Point mutations in a minibinder against an Anaerococcus G-D-S-L family lipolytic protein

The target is a G-D-S-L family lipolytic protein from Anaerococcus.

Target sequence: MTKIICLGDSFTQGYLVEDKNYTRFLEKAGFLVRNLGVNGSTTEEMLARYKRFKVEEDDDILVVFGGTNDFLNGISAEFAYKNLKSILDMSNVSKKVLIIPSYVEEESIFPAYKMTNDKIDLLYEIFKEDLSHRKDTYMIDARKVQGRFIDGIHLASDFHEKLTEEILRIIND

Starting minibinder sequence: MEDAEAIRIIRLYLYYVTPALAGHAERASDDELRRVYEKMAARFSPEETDEILRRMLREIRRAQQ

Structure prediction before any mutation:
Amino acid sequence: MTKIICLGDSFTQGYLVEDKNYTRFLEKAGFLVRNLGVNGSTTEEMLARYKRFKVEEDDDILVVFGGTNDFLNGISAEFAYKNLKSILDMSNVSKKVLIIPSYVEEESIFPAYKMTNDKIDLLYEIFKEDLSHRKDTYMIDARKVQGRFIDGIHLASDFHEKLTEEILRIIND
Amino acid sequence: MEDAEAIRIIRLYLYYVTPALAGHAERASDDELRRVYEKMAARFSPEETDEILRRMLREIRRAQQ
């Protein structure tokens, strides 16, 4: 049974969607899932968490999904990129999936949404360039994955279902 | 009353569970939070909306422990 290591934040932990998040849908698709999602996690905290994670097999799949909390806290796209790059570089798994975060909802009660979304766009551009030089790493642009906002940040189970479809397409290709 | 309870839950959720937003949650008016609830109620069935609010309450309680 192929193991998928899911490293991330509240989206990965399954916040507000419980058993209807993408990590659980991957389990239902027949994968062993190691869920390393933590609510509120920055990419720096994700890097530290992955450094402590000691069980990785050559045929494992790594899914990395973070950055939103960095940008909500005013951290730069370049700093988030540095941490996420370090995670990708240290991992020796055969297939890696980097997920660029979905946008924060515009006209939400959160006044920093434009700054957050601009940094998500910049993170996408940086990784688009970096990943063009990699053979084992694939990108999912969750800005384009459809779903209903719950609270202006988190998306409902419909997003998670579609995100799972994108991950499975990569895994099965 | 149902609306007022939903607004209270959303404020506490933003304050306790989303640390980056705690300051904004303190300053947000009831009308701003009502808009969040109204968007939720427009996007989800009544059953889904109630379930989302119950999940928020569970996370608030965990955060207060």

All structures and binding outcomes here are predicted by computation, not measured.

The first design carries R55Y, in helix 4 of the binder. The arginine lies against target L16 and E18, forming a hydrogen bond to the L16 backbone and a salt bridge with E18. Swapped into the starting design, R55Y impairs predicted binding. The tyrosine rests against target Y15, L16 and E18 but makes neither polar interaction, and contacts also shift around binder Y13, T18 and L21. A neutral ring is probably a poor substitute for a positive charge beside a glutamate. The starting design remains the current lead.

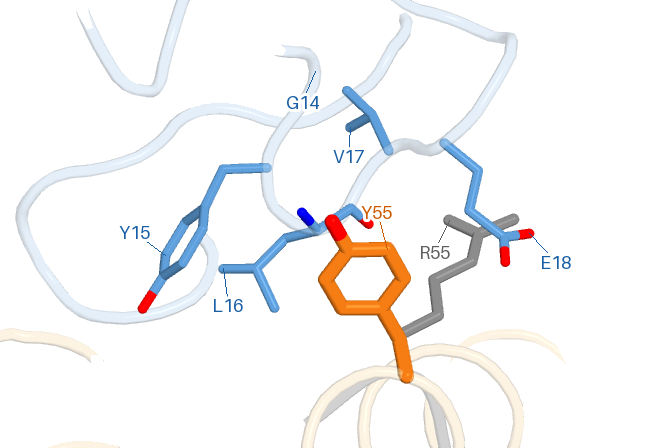
R55Y beside target Y15, L16 and E18, with the old side chain in gray, the new one in orange and target residues in blue. Each close-up shows one of several predicted models, with close polar atoms joined by dashes; the text follows the consensus of the predictions, so the two can differ.

Next is L14F in helix 1, where the leucine touches target F110. Following this mutation, predicted binding is enhanced. The phenylalanine keeps that contact and also reaches target D151. Elsewhere, binder E32 meets target I109, and binder K39 forms a salt bridge with target E105. The larger ring likely fills the space between the target's loops more fully. This design becomes the current lead.

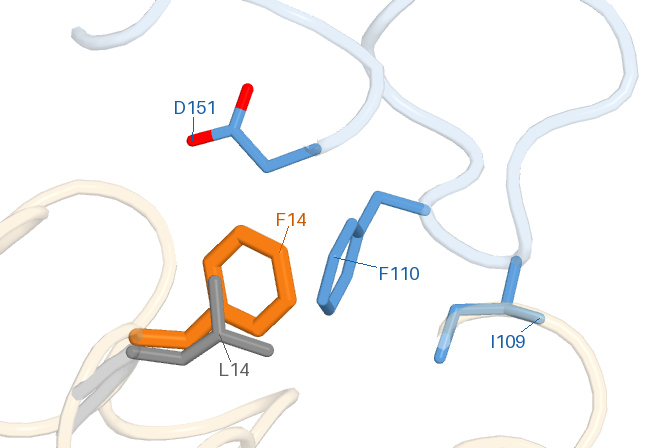
L14F with target I109, F110 and D151.

M40E changes a helix 3 methionine that only grazes target I150. The variant's predicted grip on the target is far looser than before. The model cannot place the binder reliably, so there are no new contacts to interpret. In the current lead, however, this position lies near target E105, E107 and D151. A glutamate would plausibly be repelled by those acids and pay to shed its water beside a hydrophobic isoleucine. The methionine stays.

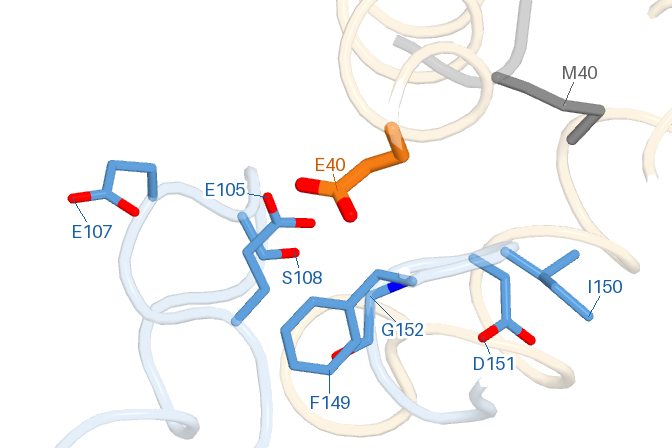
M40E laid onto the earlier design's pose, with target E105, E107, I150 and D151.

R62K alters a helix 4 arginine that has no consistent contact with the target. In the model, it appears to leave the binder no better or worse at binding. The lysine finds no lasting partner either, as one might expect for a swap that conserves charge away from the interface. It is not carried forward.

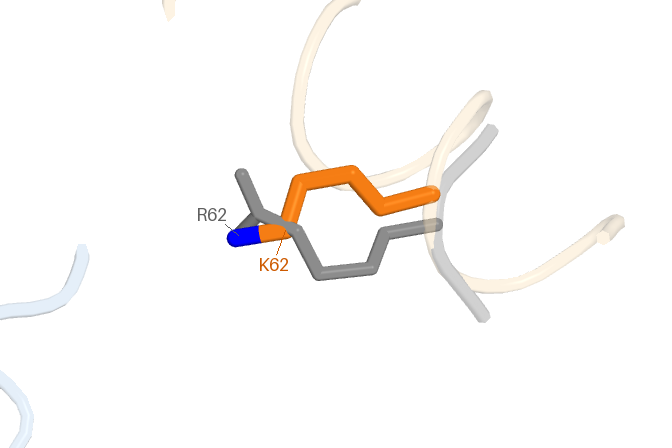
R62K, with no target residue close enough to be drawn.

R55H returns to the binder arginine that pairs with target E18 and hydrogen-bonds to the backbone of target L16. The change is predicted to hurt. Histidine still touches both residues, but the salt bridge and hydrogen bond are gone. Since tyrosine loses the same interactions, the likely lesson is that this site depends on arginine's reach, charge and hydrogen-bond donors. The current lead keeps R55.

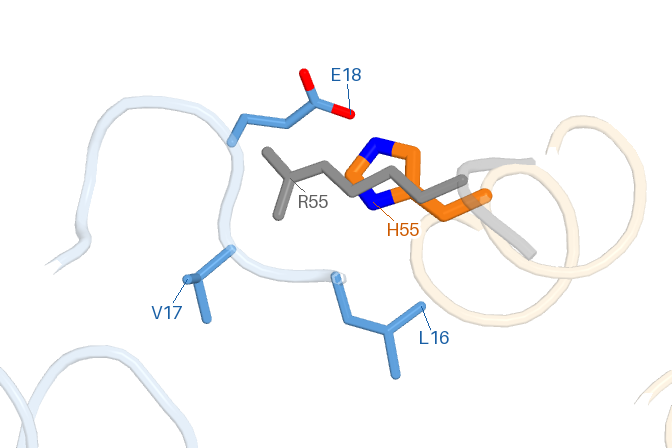
R55H with target L16, V17 and E18.

Y13F removes the hydroxyl from a helix 1 tyrosine that sits against target Y15, L16 and D151 and hydrogen-bonds to D151. In this variant, predicted recognition of the target is intact, at about the same level. The phenylalanine retains only the contact with target L16. The hydrogen bond therefore seems to be worth little overall, perhaps because water serves the aspartate just as well. The current lead is unchanged.

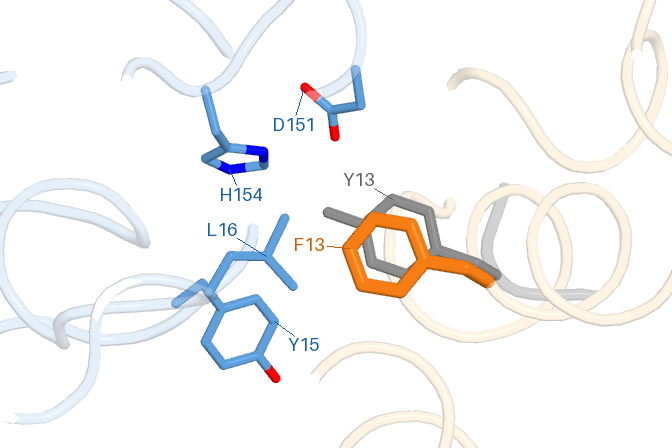
Y13F with target Y15, L16, D151 and H154.

A turn further along helix 1 comes V17N. The valine touches target Y15, and its backbone hydrogen-bonds to target N39. Swapped into the current lead, V17N does not appreciably alter predicted binding. Asparagine keeps both interactions and adds a hydrogen bond to target Y15. Binder K39 gains a salt bridge with target E107, while binder H24 loses its hydrogen bond to target I109 and some packing by binder L21 and V36 disappears. The gains and losses may simply cancel, and valine is retained.

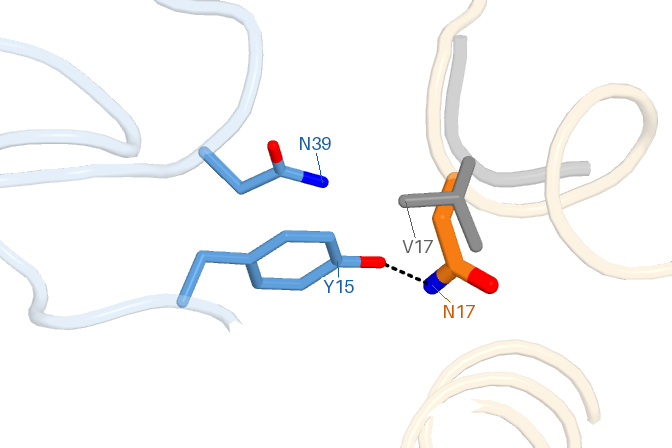
V17N with target Y15 and N39.

E32I replaces a helix 3 glutamate that leans on target I109. Following the mutation, computed binding is essentially unaltered. The new isoleucine touches the same residue, binder F14 shifts from target F110 to I109, and binder H24 loses its hydrogen bond to the I109 backbone. A more hydrophobic partner for I109 apparently brings no net benefit from this position, and the mutation is set aside.

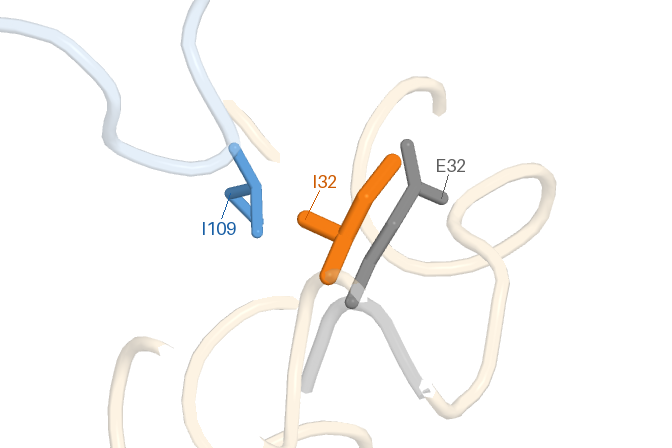
E32I beside target I109.

L21F sits in the loop after helix 1, where the leucine contacts target F110 and Y113. The variant's modelled grip is looser than before. Phenylalanine keeps those contacts and adds target L72, but neighboring binder A20 loses its own contact with L72. One reading is that the rigid ring fits less well than leucine and nudges the loop out of place. Touching more residues need not mean fitting them better. Leucine stays.

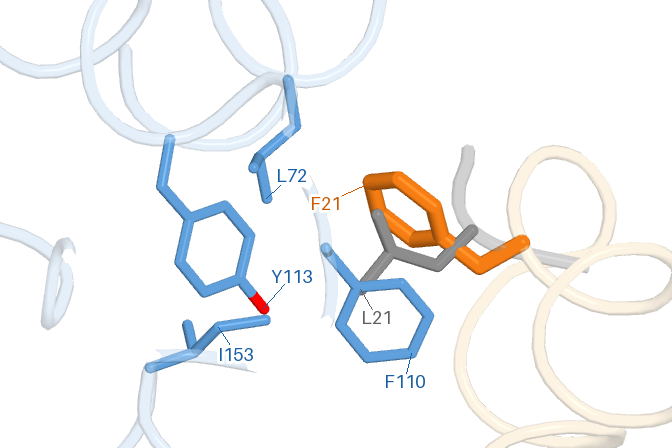
L21F among target L72, F110, Y113 and I153.

A28L enlarges an alanine in the loop between helices 2 and 3 that just brushes target I109. In the model, it appears to leave the binder worse at binding. The leucine now presses against target I109 and F110, while binder H24 loses contact with target P111. The added bulk may crowd this target loop, although the contacts alone do not settle the cause. The current lead keeps its alanine.

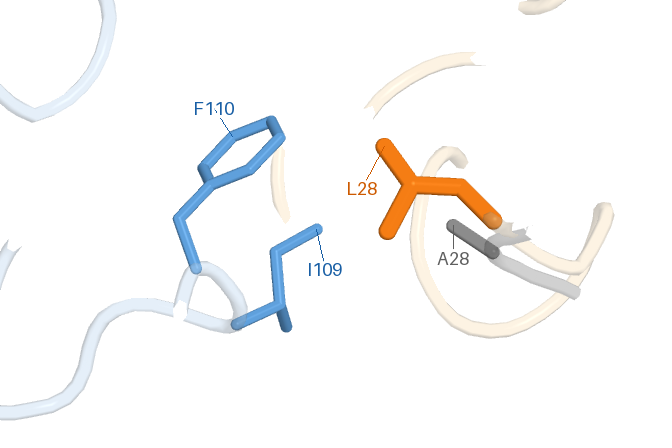
A28L with target I109 and F110.

E59A shortens a helix 4 glutamate that rests against target Y15. The change seems to help predicted binding. Alanine still touches Y15, binder R55 gains a contact with target V17, and binder Y13 loses its contact with target Y15. These small shifts do not clearly explain the gain. Possibly a methyl group is easier to bury against the aromatic ring than a charged side chain. The design, carrying L14F and E59A, becomes the current lead.

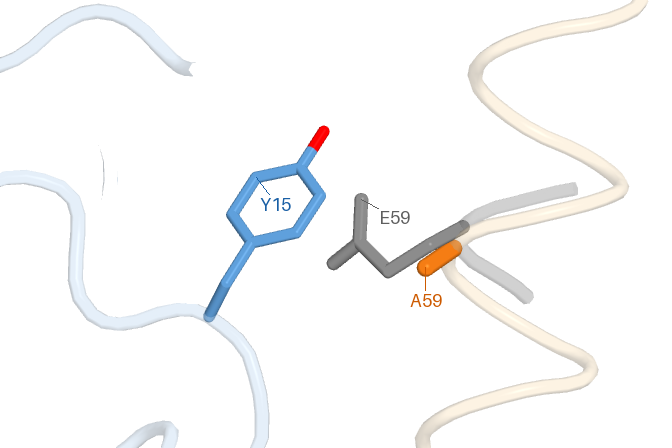
E59A beside target Y15.

Y13A removes the whole ring from the helix 1 tyrosine, which now touches target L16 and D151 and hydrogen-bonds to D151. In this variant, predicted recognition of the target is better. The alanine itself only skims target Y15, but binder V17, A20 and V36 gain packing against target N39, N73 and D151, respectively. The backbone hydrogen bond from binder V17 is lost, as are the salt bridges from binder K39 and E48 to target E105 and R148. Since removing just the hydroxyl makes no difference in the earlier design, the ring's bulk may be what keeps the surrounding surfaces from settling together. Y13A joins the current lead.

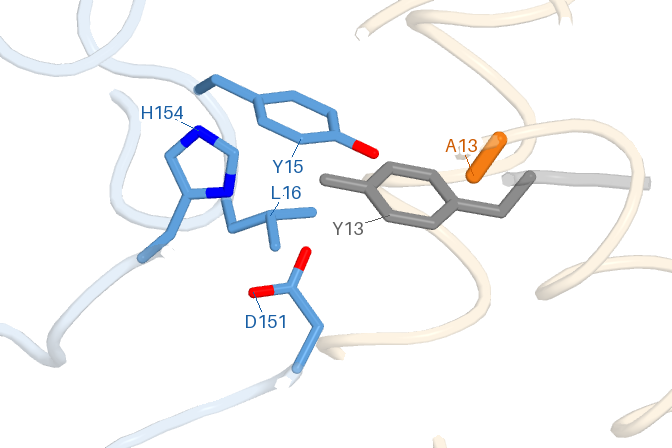
Y13A with target Y15, L16, D151 and H154.

L21H revisits the binder's loop leucine, which now lies against target L72 and F110. Swapped into the current lead, it impairs predicted binding. Histidine keeps both contacts and adds a hydrogen bond to target N69, but that bond probably fails to repay the cost of placing a polar ring between hydrophobic residues. Taken with L21F, this suggests that the site prefers leucine's branched aliphatic shape to a flat ring. The mutation is dropped.

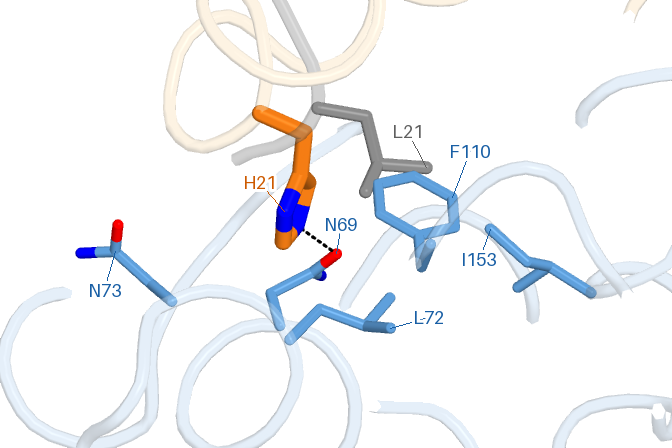
L21H with target N69, L72 and F110.

A25M lengthens a helix 2 alanine that makes only glancing contact with target F110. Following the mutation, predicted binding is about the same. Methionine reaches target I109, binder E32 hydrogen-bonds to target S108, and binder K39 pairs with target E107, but binder H24 comes away from target F110. This looks like an even exchange of contacts around one target loop, and the current lead stands.

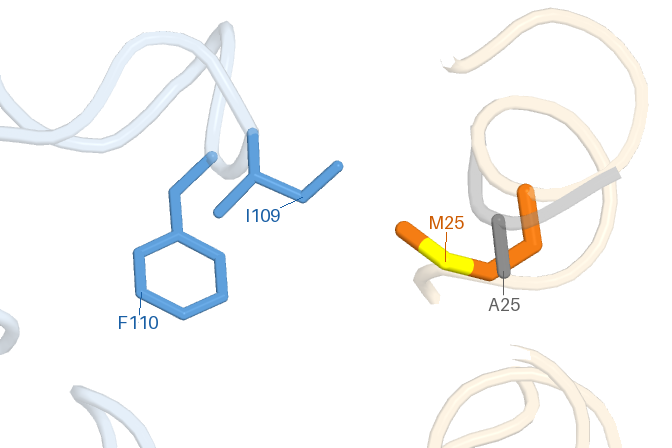
A25M with target I109 and F110.

H24E changes the adjacent helix 2 histidine, which lies across target I109, F110 and P111 and hydrogen-bonds to the I109 backbone. The variant's computed grip is no tighter or looser than before. Glutamate keeps only the F110 contact, while binder L21 picks up target Y113. Either that compensates, or the histidine contributes less than its contacts suggest. The mutation is not adopted.

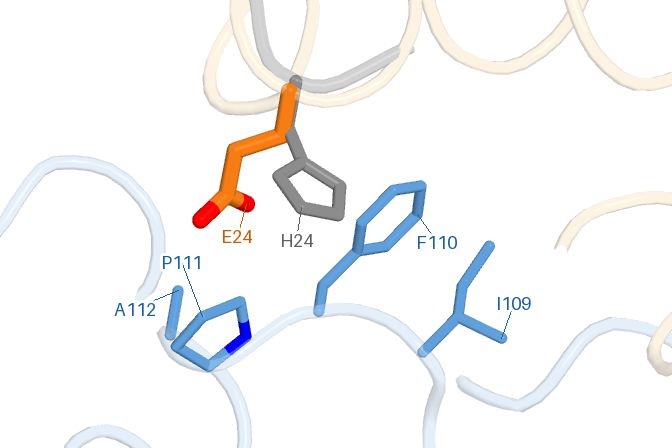
H24E with target I109, F110 and P111.

E32I is now tested with Y13A and E59A in place, the helix 3 glutamate still touching target I109. In the model, it appears to leave the binder no better or worse at binding. Isoleucine again makes the same contact as glutamate. Seeing this in two backgrounds suggests that the contact matters little or is served equally by either side chain. Glutamate stays.

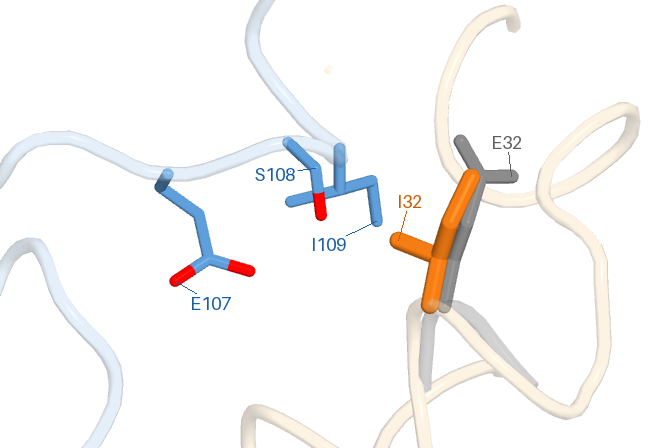
E32I with target E107, S108 and I109.

The best design overall combines Y13A, L14F and E59A. It is predicted to bind far better than the starting design, and its interface is modelled with confidence.

Final sequence: MEDAEAIRIIRLAFYYVTPALAGHAERASDDELRRVYEKMAARFSPEETDEILRRMLRAIRRAQQ

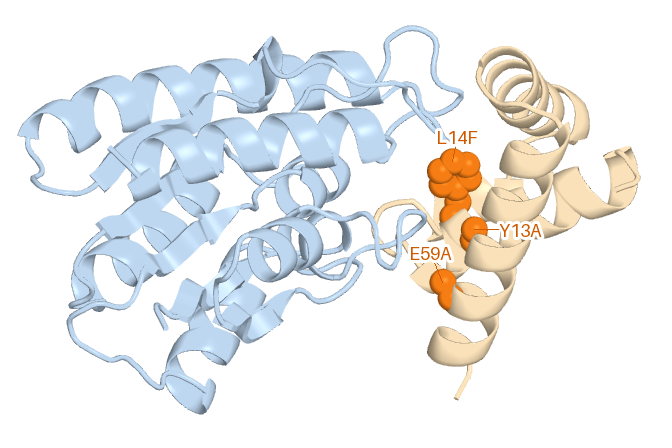
The whole final complex, with the target in pale blue, the binder in pale orange and the side chains of Y13A, L14F and E59A as orange spheres.

Against this target, the predictions favor well-sized hydrophobic side chains on a surface made mostly of loops. Around target F110, that means phenylalanine at binder position 14 and leucine at 21, which also reaches target L72. Binder M40, F44 and I52 cover target I150, and binder M56 meets target L16, though of these only M40 is tested. The clearest polar preference is arginine at binder position 55, engaging target E18 and the L16 backbone. Binder R43 and R58 add modelled salt bridges to target E105 and E18, whose importance is untested.

The predictions also favor alanine at binder positions 13, 28 and 59, and tolerate the substitutions tried at 17, 24, 25, 32 and 62 without rewarding them. They disfavor rings at 21 and 55, leucine's extra bulk at 28 and, most strongly, a negative charge at 40.